# Shaping a minibinder for a DUF493 protein

The target is a DUF493 domain-containing protein from a Flavobacteriaceae bacterium, and the binder is an 86-residue helical miniprotein.

Target sequence: MSNNTADEFYEKLKKQLDELNVWPSIYPFKFILPNDVEKHEQLKNCFHDLDAKIAVKTSKTKKYFSFTILVEMPNADAIIDKYKEVTKIDGIISL

Starting design: EDSSSFRRFGSSRYFRRFQEVQDELDDLVEDILDDDDDDEDDDEKIRKIAEAVAEKMEKLYERNGGDSPVFRFFLQLFELLLFRLN

This is the structural model for those sequences.
């Protein structure tokens, strides 16, 4: 995957976010991670300095954890930056 | 500083629809991941998820009368996920 292609996806995602929201806005991030404490801590650290409300549930087998993170975001760029930051966590699925 | 306590009108317009789609995708992906055979590699697992999400998104497109900002957002977000795995 080329970096130029990733930039194009993020630019399209930014346009979609601007259509969905008026800023600032409460944004509901949702992520699925394996049951791995280090990865869960990495995710929480990405939102540490924000006043985020985090809800966690487990899958039926408890192999996976779903995180819903409600946080007021100032603009689409800030949301995109969070997606870029969290996608570095191996195994994360962003919804 | 307390001005940030306002609920924003714009987010409420799409917020419920957005979360409804998120929740449907969450349930779908969790079921696939939980049902998955431990012997499958990550690429095959992701391919199953991609196919199921695409089918779900097509049904949502038809049910909601076509194109919508919520639909385009999730389609784009999921394409980004798949792209990073190649």
């Amino acid at each position: 995957m080329s970096n130029n292609t990733a930039d194009e996806f993020y630019e399209k995602l930014k346009k979609q976010l601007d259509e969905l929201n008026v800023w600032p806005s409460i944004y509901p991030f949702k992520f699925i991670l394996p049951n791995d404490v280090e990865k869960h801590e990495q995710l929480k650290n990405c939102f540490h300095d924000l006043d985020a409300k985090i809800a966690v549930k487990t899958s039926k087998t408890k192999k996976y954890f779903s995180f819903t993170i409600l946080v007021e975001m100032p603009n689409a760029d800030a949301i995109i930056d969070k997606y870029k930051e969290v996608t570095k966590i191996d195994g994360i699925i962003s919804l | 500083e307390d001005s940030s306590s306002f609920r924003r009108f714009g987010s409420s317009r799409y917020f419920r629809r957005f979360q409804e789609v998120q929740d449907e995708l969450d349930d779908l992906v969790e079921d696939i991941l939980d049902d998955d055979d431990d012997d499958e590699d990550d690429d095959e697992k992701i391919r199953k998820i991609a196919e199921a999400v695409a089918e779900k998104m097509e049904k949502l497109y038809e049910r909601n009368g076509g194109d919508s900002p919520v639909f385009r957002f999730f389609l784009q977000l999921f394409e980004l996920l798949l792209f990073r795995l190649n």

Binder helix 1 lies along the target's strands, from P28 and K30 to the loop around T61. Binder helix 3 rests against the target's first helix, from F9 to L20. Both reach the target's last residue, L95.

All structures and binding effects here are computed and would need experimental confirmation. Each variant is compared with the parent, the best design so far. Residues belong to the binder unless assigned to the target.

## Variant 1

Problem: D26 forms salt bridges with target K30 and K57, hydrogen-bonds to target S66 and touches target L95. F83 rests on target T5 and F9. Is the D26A/F83L variant predicted to lose affinity?

Solution: No, predicted affinity is preserved, and the parent stays. A26 touches only target K30, and L83 only target F9. The aspartate's polar network appears dispensable, perhaps because surface salt bridges barely repay the cost of displacing water.

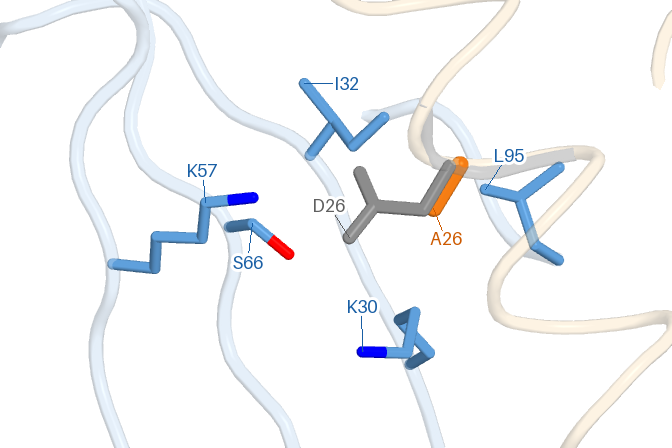
D26A is shown with target K30, K57, S66 and L95, with the old side chain gray, the new one orange and target residues blue. Each close-up shows one of several predicted models, with close polar atoms joined by dashes; the text follows the consensus of the predictions, so the two can differ.

## Variant 2

Problem: D26 still pairs with target K30 and K57, and Q76 lies against target K12 and L13. Tell me whether the D26A/Q76T variant gains or loses predicted affinity.

Solution: It gains predicted affinity and becomes the parent. T76 keeps both contacts and adds a hydrogen bond to target Q16. Its short side chain may suit this spot, although neither change is tested alone.

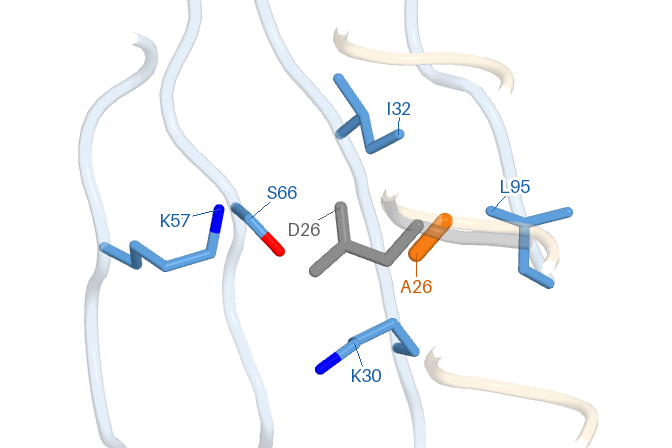
D26A is shown with target K30, I32, K57, S66 and L95.

## Variant 3

Problem: L33 rests on target Y64, F74 grazes target L95, L80 covers target F9 and Y10, and R84 meets target T87. How does modelled binding shift, if at all, with L33E/F74V/L80D/R84Y?

Solution: It shifts sharply downward in the model. E33 hydrogen-bonds to target Y64, but the other three new residues make no lasting contact. Replacing leucines with acids beside aromatic rings is a plausible cost.

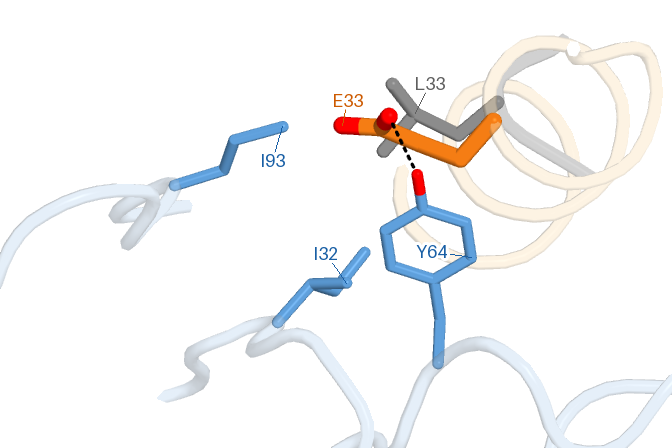
L33E is shown with target I32, Y64 and I93.

## Variant 4

Problem: S12 hydrogen-bonds to the backbone of target L20. L25 and F74 graze target L95, while L77 contacts target L13 and L95. Describe the change in predicted affinity from S12I/L25M/F74D/L77K.

Solution: Predicted affinity holds steady, so the parent stays. I12 and D74 lose contact, while M25 settles against target L95. K77 still touches target L13 and hydrogen-bonds to target Y83 and the L95 backbone. Lysine's greasy stem and polar tip may let it replace leucine here.

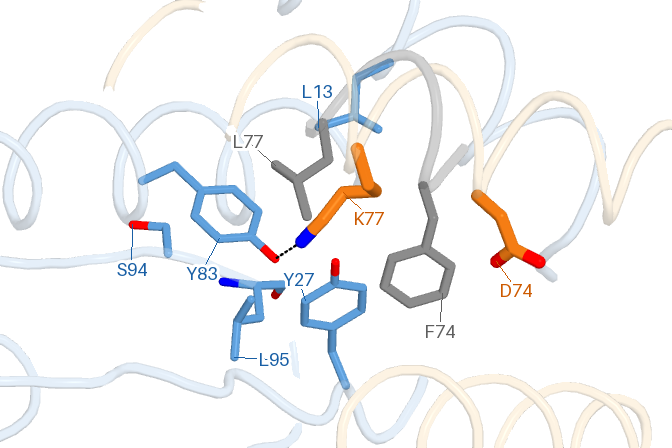
L77K and F74D are shown with target L13, Y27, Y83, S94 and L95.

## Variant 5

Problem: D34 hydrogen-bonds to target S59, T61 and the backbone of K60 and T61. E79 and F83 touch target F9, F83 also reaches target T5 and A6, and R84 meets target T87. Is D34R/E79D/F83P/R84N predicted to lose affinity?

Solution: Yes, much of the predicted affinity is lost. R34 only brushes the loop, and the other three lose contact. Arginine probably cannot replace a compact hydrogen-bond acceptor beside this lysine-rich loop, and proline may distort helix 3.

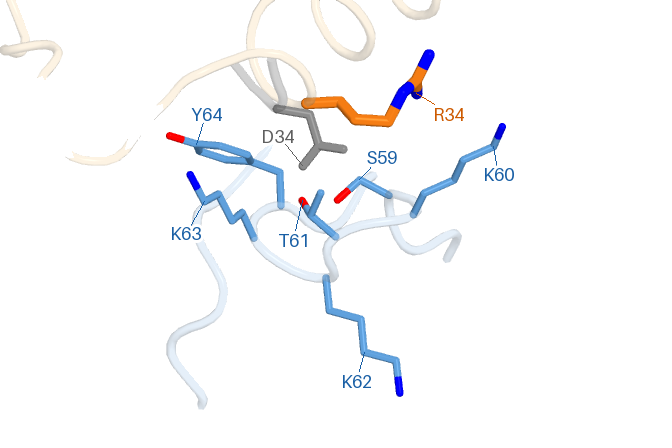
D34R is shown with the target stretch from S59 to Y64.

## Variant 6

Problem: F18 contacts target L20, Y27 and P28. E30 pairs with target K57 and hydrogen-bonds to the target S59 backbone. K45 grazes target Y64, and F73 covers target L13, Q16, L17 and L20. Does F18Y/E30A/K45R/F73S gain or lose predicted affinity?

Solution: It loses predicted affinity. Y18 adds a hydrogen bond to target Y27, and R45 remains peripheral. A30 hardly reaches the target, while S73 keeps only a backbone hydrogen bond to target Q16. Leaving the target's leucines uncovered likely contributes.

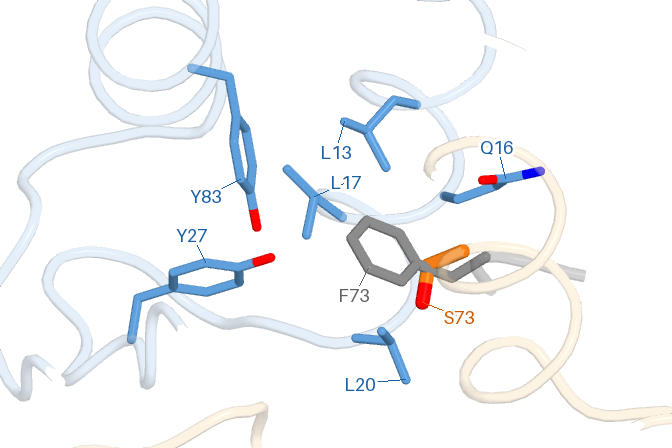
F73S is shown with target L13, Q16, L17, L20, Y27 and Y83.

## Variant 7

Problem: F18 sits on target L20, Y27 and P28, E30 pairs with target K57, D34 grips the target's T61 loop, and R84 meets target T87. Can you tell me how modelled binding shifts with F18V/E30L/D34I/R84K?

Solution: Modelled binding shifts far downward. V18 just brushes target P28, L30 touches only target I32, and I34 makes no hydrogen bonds. K84's new bonds to the target backbone apparently cannot make up for the lost ring and loop grip.

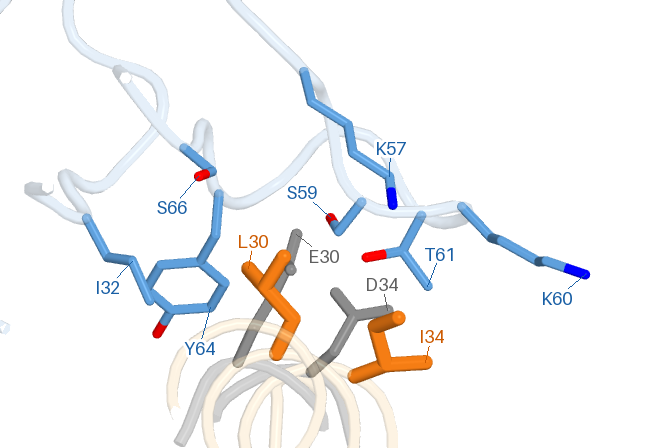
D34I and E30L are shown with target I32, K57, S59, T61 and their neighbours.

## Variant 8

Problem: S12 hydrogen-bonds to the target L20 backbone, and L33 rests on target Y64. Describe the effect of S12V/L33M on predicted affinity.

Solution: Predicted affinity is about the same, and the parent stays. V12 loses contact, again suggesting that serine's bond matters little. M33 preserves nonpolar contact with target Y64 and also reaches target I93, without evident benefit.

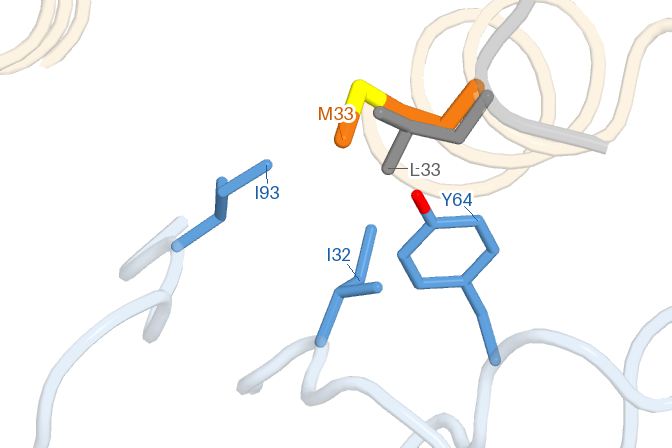
L33M is shown with target I32, Y64 and I93.

## Variant 9

Problem: L25 grazes target L95, and D27 grazes target K57. Does L25E/D27M lose affinity in the prediction?

Solution: Yes, predicted affinity is lost. E25 remains marginal and M27 makes no stable contact, which explains little. The cost may be indirect, since F18 leaves target L20 and E30 leaves target S59.

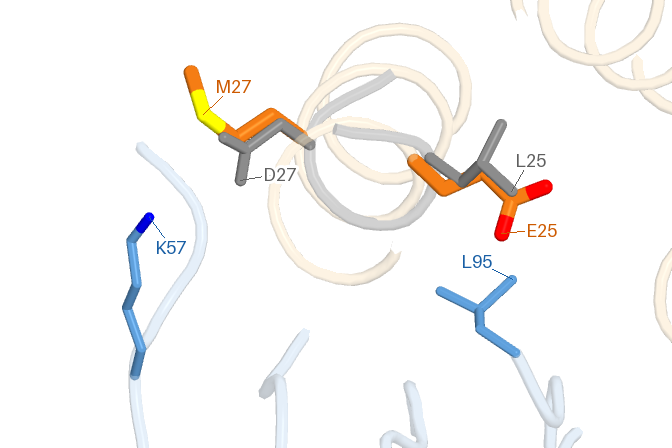
L25E and D27M are shown with target K57 and L95.

## Variant 10

Problem: E30 engages target K57 and S59, while Y61 has no lasting target contact. F73 covers target L13, Q16, L17 and L20, and E79 touches target F9. Tell me whether E30M/Y61K/F73V/E79D gains or loses predicted affinity.

Solution: It gains predicted affinity, and all four changes enter the parent. M30 spreads across target I32, T58, S59, Y64, F65 and S66. V73 retains all but target L20, D79 keeps target F9, and K61 stays off the interface. Long, flexible methionine may fill space that alanine and leucine did not, although its contribution is not isolated.

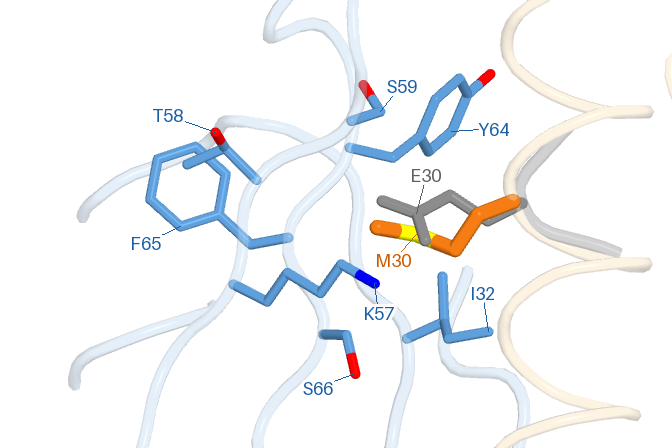
E30M is shown with target I32, K57 to S59, and Y64 to S66.

## Variant 11

Problem: R7 has no stable target contact, D34 grips the target's T61 loop, and I46 grazes target I93. R72 touches target Q16 and pairs with target E19. Which way, if any, does modelled binding shift with R7Y/D34N/I46Q/R72I?

Solution: It shifts steeply downward in the model. N34 bonds only to target T61, I72 loses the salt bridge, and Y7 and Q46 make no lasting contact. Even aspartate's neutral counterpart holds less of the loop, suggesting that the charge matters.

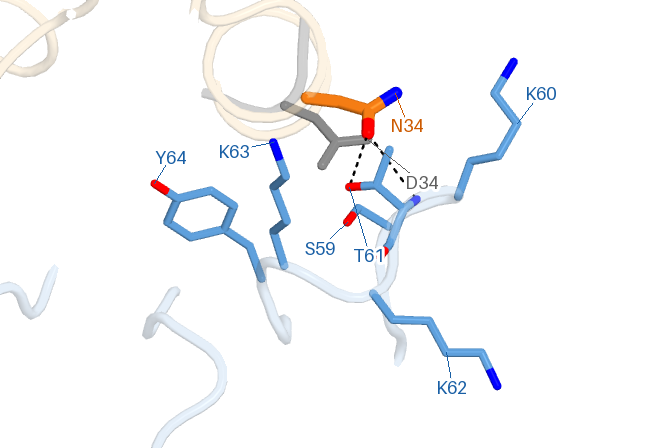
D34N is shown with the target stretch from S59 to Y64.

## Variant 12

Problem: Q22 hydrogen-bonds to the backbone of target P28 and L95. V73 contacts target L13, Q16 and L17, F83 covers target N4, T5, A6 and F9, and R84 meets target T87. Describe the change in predicted affinity from Q22L/V73S/F83Y/R84Y.

Solution: Predicted affinity falls. L22 stays in contact but cannot form glutamine's bonds, and S73 only skims the target helix. Y83 loses target N4 and F9. Together these losses probably outweigh Y84's new hydrogen bond to target Y10.

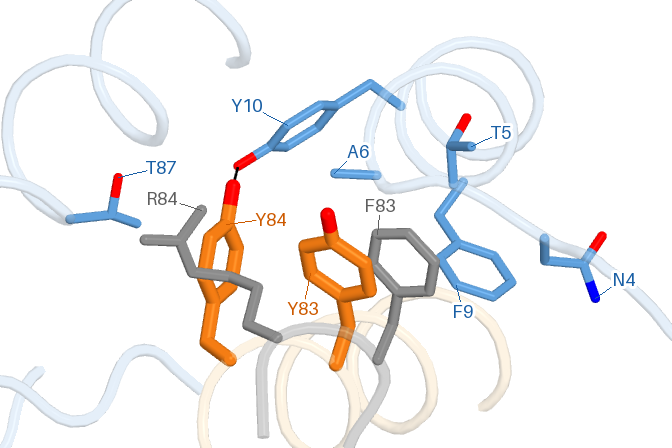
F83Y and R84Y are shown with target N4, T5, A6, F9, Y10 and T87.

## Variant 13

Problem: Neither S3 nor D35 holds a target contact. Is S3K/D35K expected to lose affinity?

Solution: No, predicted affinity is preserved, and the parent stays. Neither lysine engages the target, which likely explains why the added charge is tolerated.

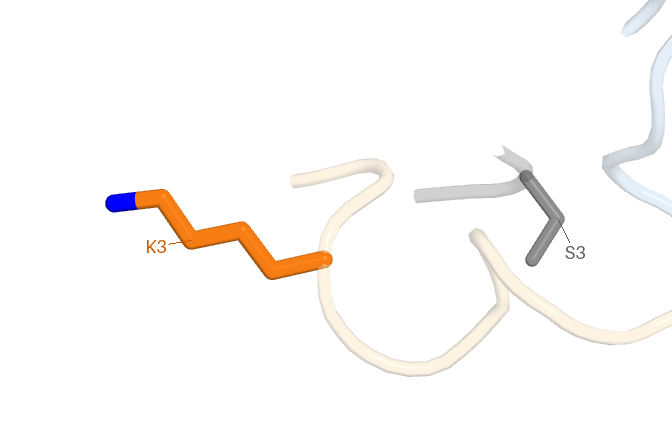
S3K is shown with the old binder laid onto the new pose and no target residue near enough to draw.

## Variant 14

Problem: Q22 bonds to the target backbone, L33 rests on target Y64, and P69 touches target E19 and L20. T76 contacts target L13 and hydrogen-bonds to target Q16. Does Q22L/L33I/P69D/T76Y gain or lose predicted affinity?

Solution: It loses a great deal of predicted affinity. I33 keeps target Y64, and Y76 touches target K12, L13 and Q16, but the hydrogen bonds from positions 22 and 76 vanish. That loss may be compounded by repulsion between D69 and target E19.

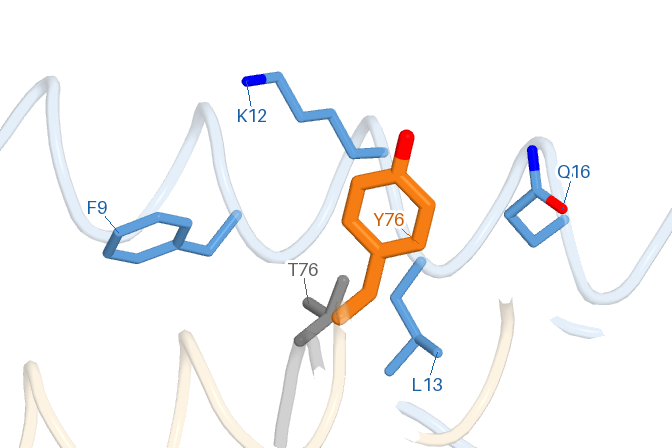
T76Y is shown with target F9, K12, L13 and Q16.

## Variant 15

Problem: F6 lies off the interface, and R72 pairs with target E19. L77 contacts target Y83 and L95, while L80 covers target A6, F9 and Y10. How does modelled binding shift, if at all, with F6L/R72K/L77F/L80E?

Solution: Modelled binding shifts downward. L6 stays clear, K72 keeps the salt bridge, and F77 broadens its contacts. E80 retains only target F9, and its neighbours lose contacts too. As in variant 3, an acid seems ill suited to this aromatic patch.

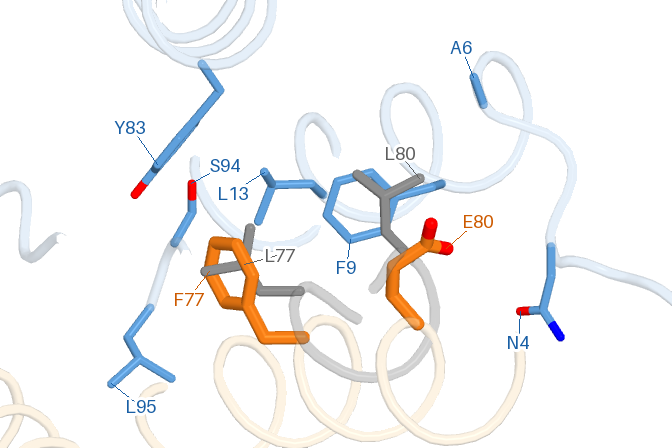
L77F and L80E are shown with target F9, L13, Y83, L95 and their neighbours.

## Variant 16

Problem: Y14 touches target L20, F15 rests on target I26 and P28, and Q22 bonds to the target backbone. M30 spans target I32, T58, S59 and Y64 to S66. Describe the effect of Y14L/F15Y/Q22D/M30A on predicted affinity.

Solution: Predicted affinity falls sharply. L14 and Y15 keep their partners, but D22 loses the backbone bonds and A30 only grazes target I32. Both side chains are probably too short for these roles.

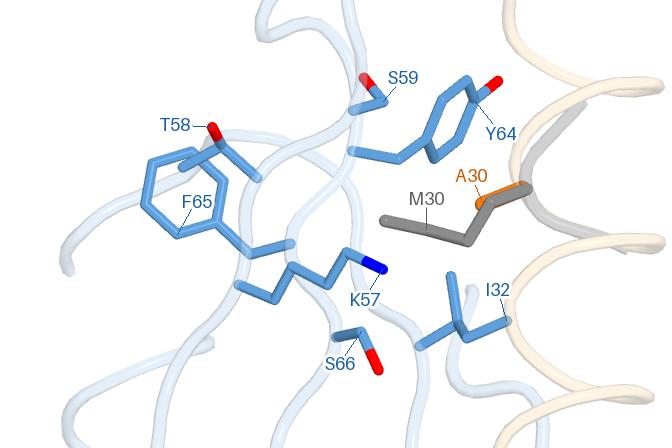
M30A is shown with target I32, K57 to S59, and Y64 to S66.

## What this target wants

The best design is variant 10, carrying D26A, E30M, Y61K, F73V, Q76T and E79D. Its interface is modelled with confidence, and its predicted binding is far better than the starting design's.

Final design: EDSSSFRRFGSSRYFRRFQEVQDELADLVMDILDDDDDDEDDDEKIRKIAEAVAEKMEKLKERNGGDSPVFRVFLTLFDLLLFRLN

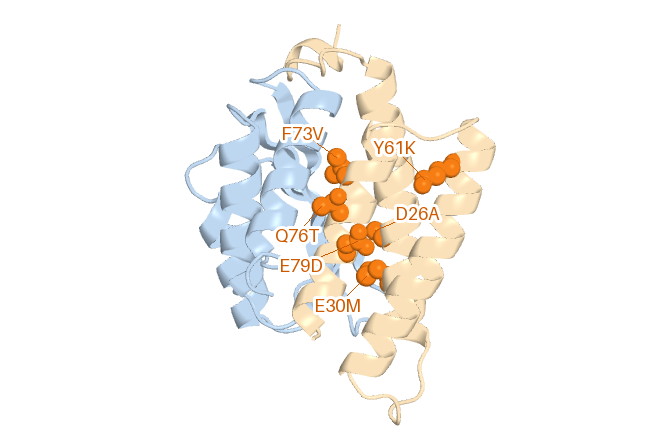
The final complex has the target in pale blue, the binder in pale orange and side chains that differ from the start as orange spheres.

Because changes come in groups, preferences at single positions are inferences. On helix 1, the predictions favor an aromatic ring at 18 against target L20, Y27 and P28, and a long, flexible nonpolar side chain at 30 against the target strands. They also favor two polar anchors: Q22 for the target backbone and D34 for the T61 loop. Every variant replacing either anchor fares worse, whereas alanine suffices at 26.

On helix 3, they favor nonpolar side chains at 73 against the target's leucines and at 80 and 83 near target F9. They also favor a small hydrogen-bonding residue at 76 and a positive charge at 72 facing target E19.

The predictions argue against serine at 73, acids at 80, alanine at 30 and proline at 83, and against trading the polar anchors for nonpolar contact.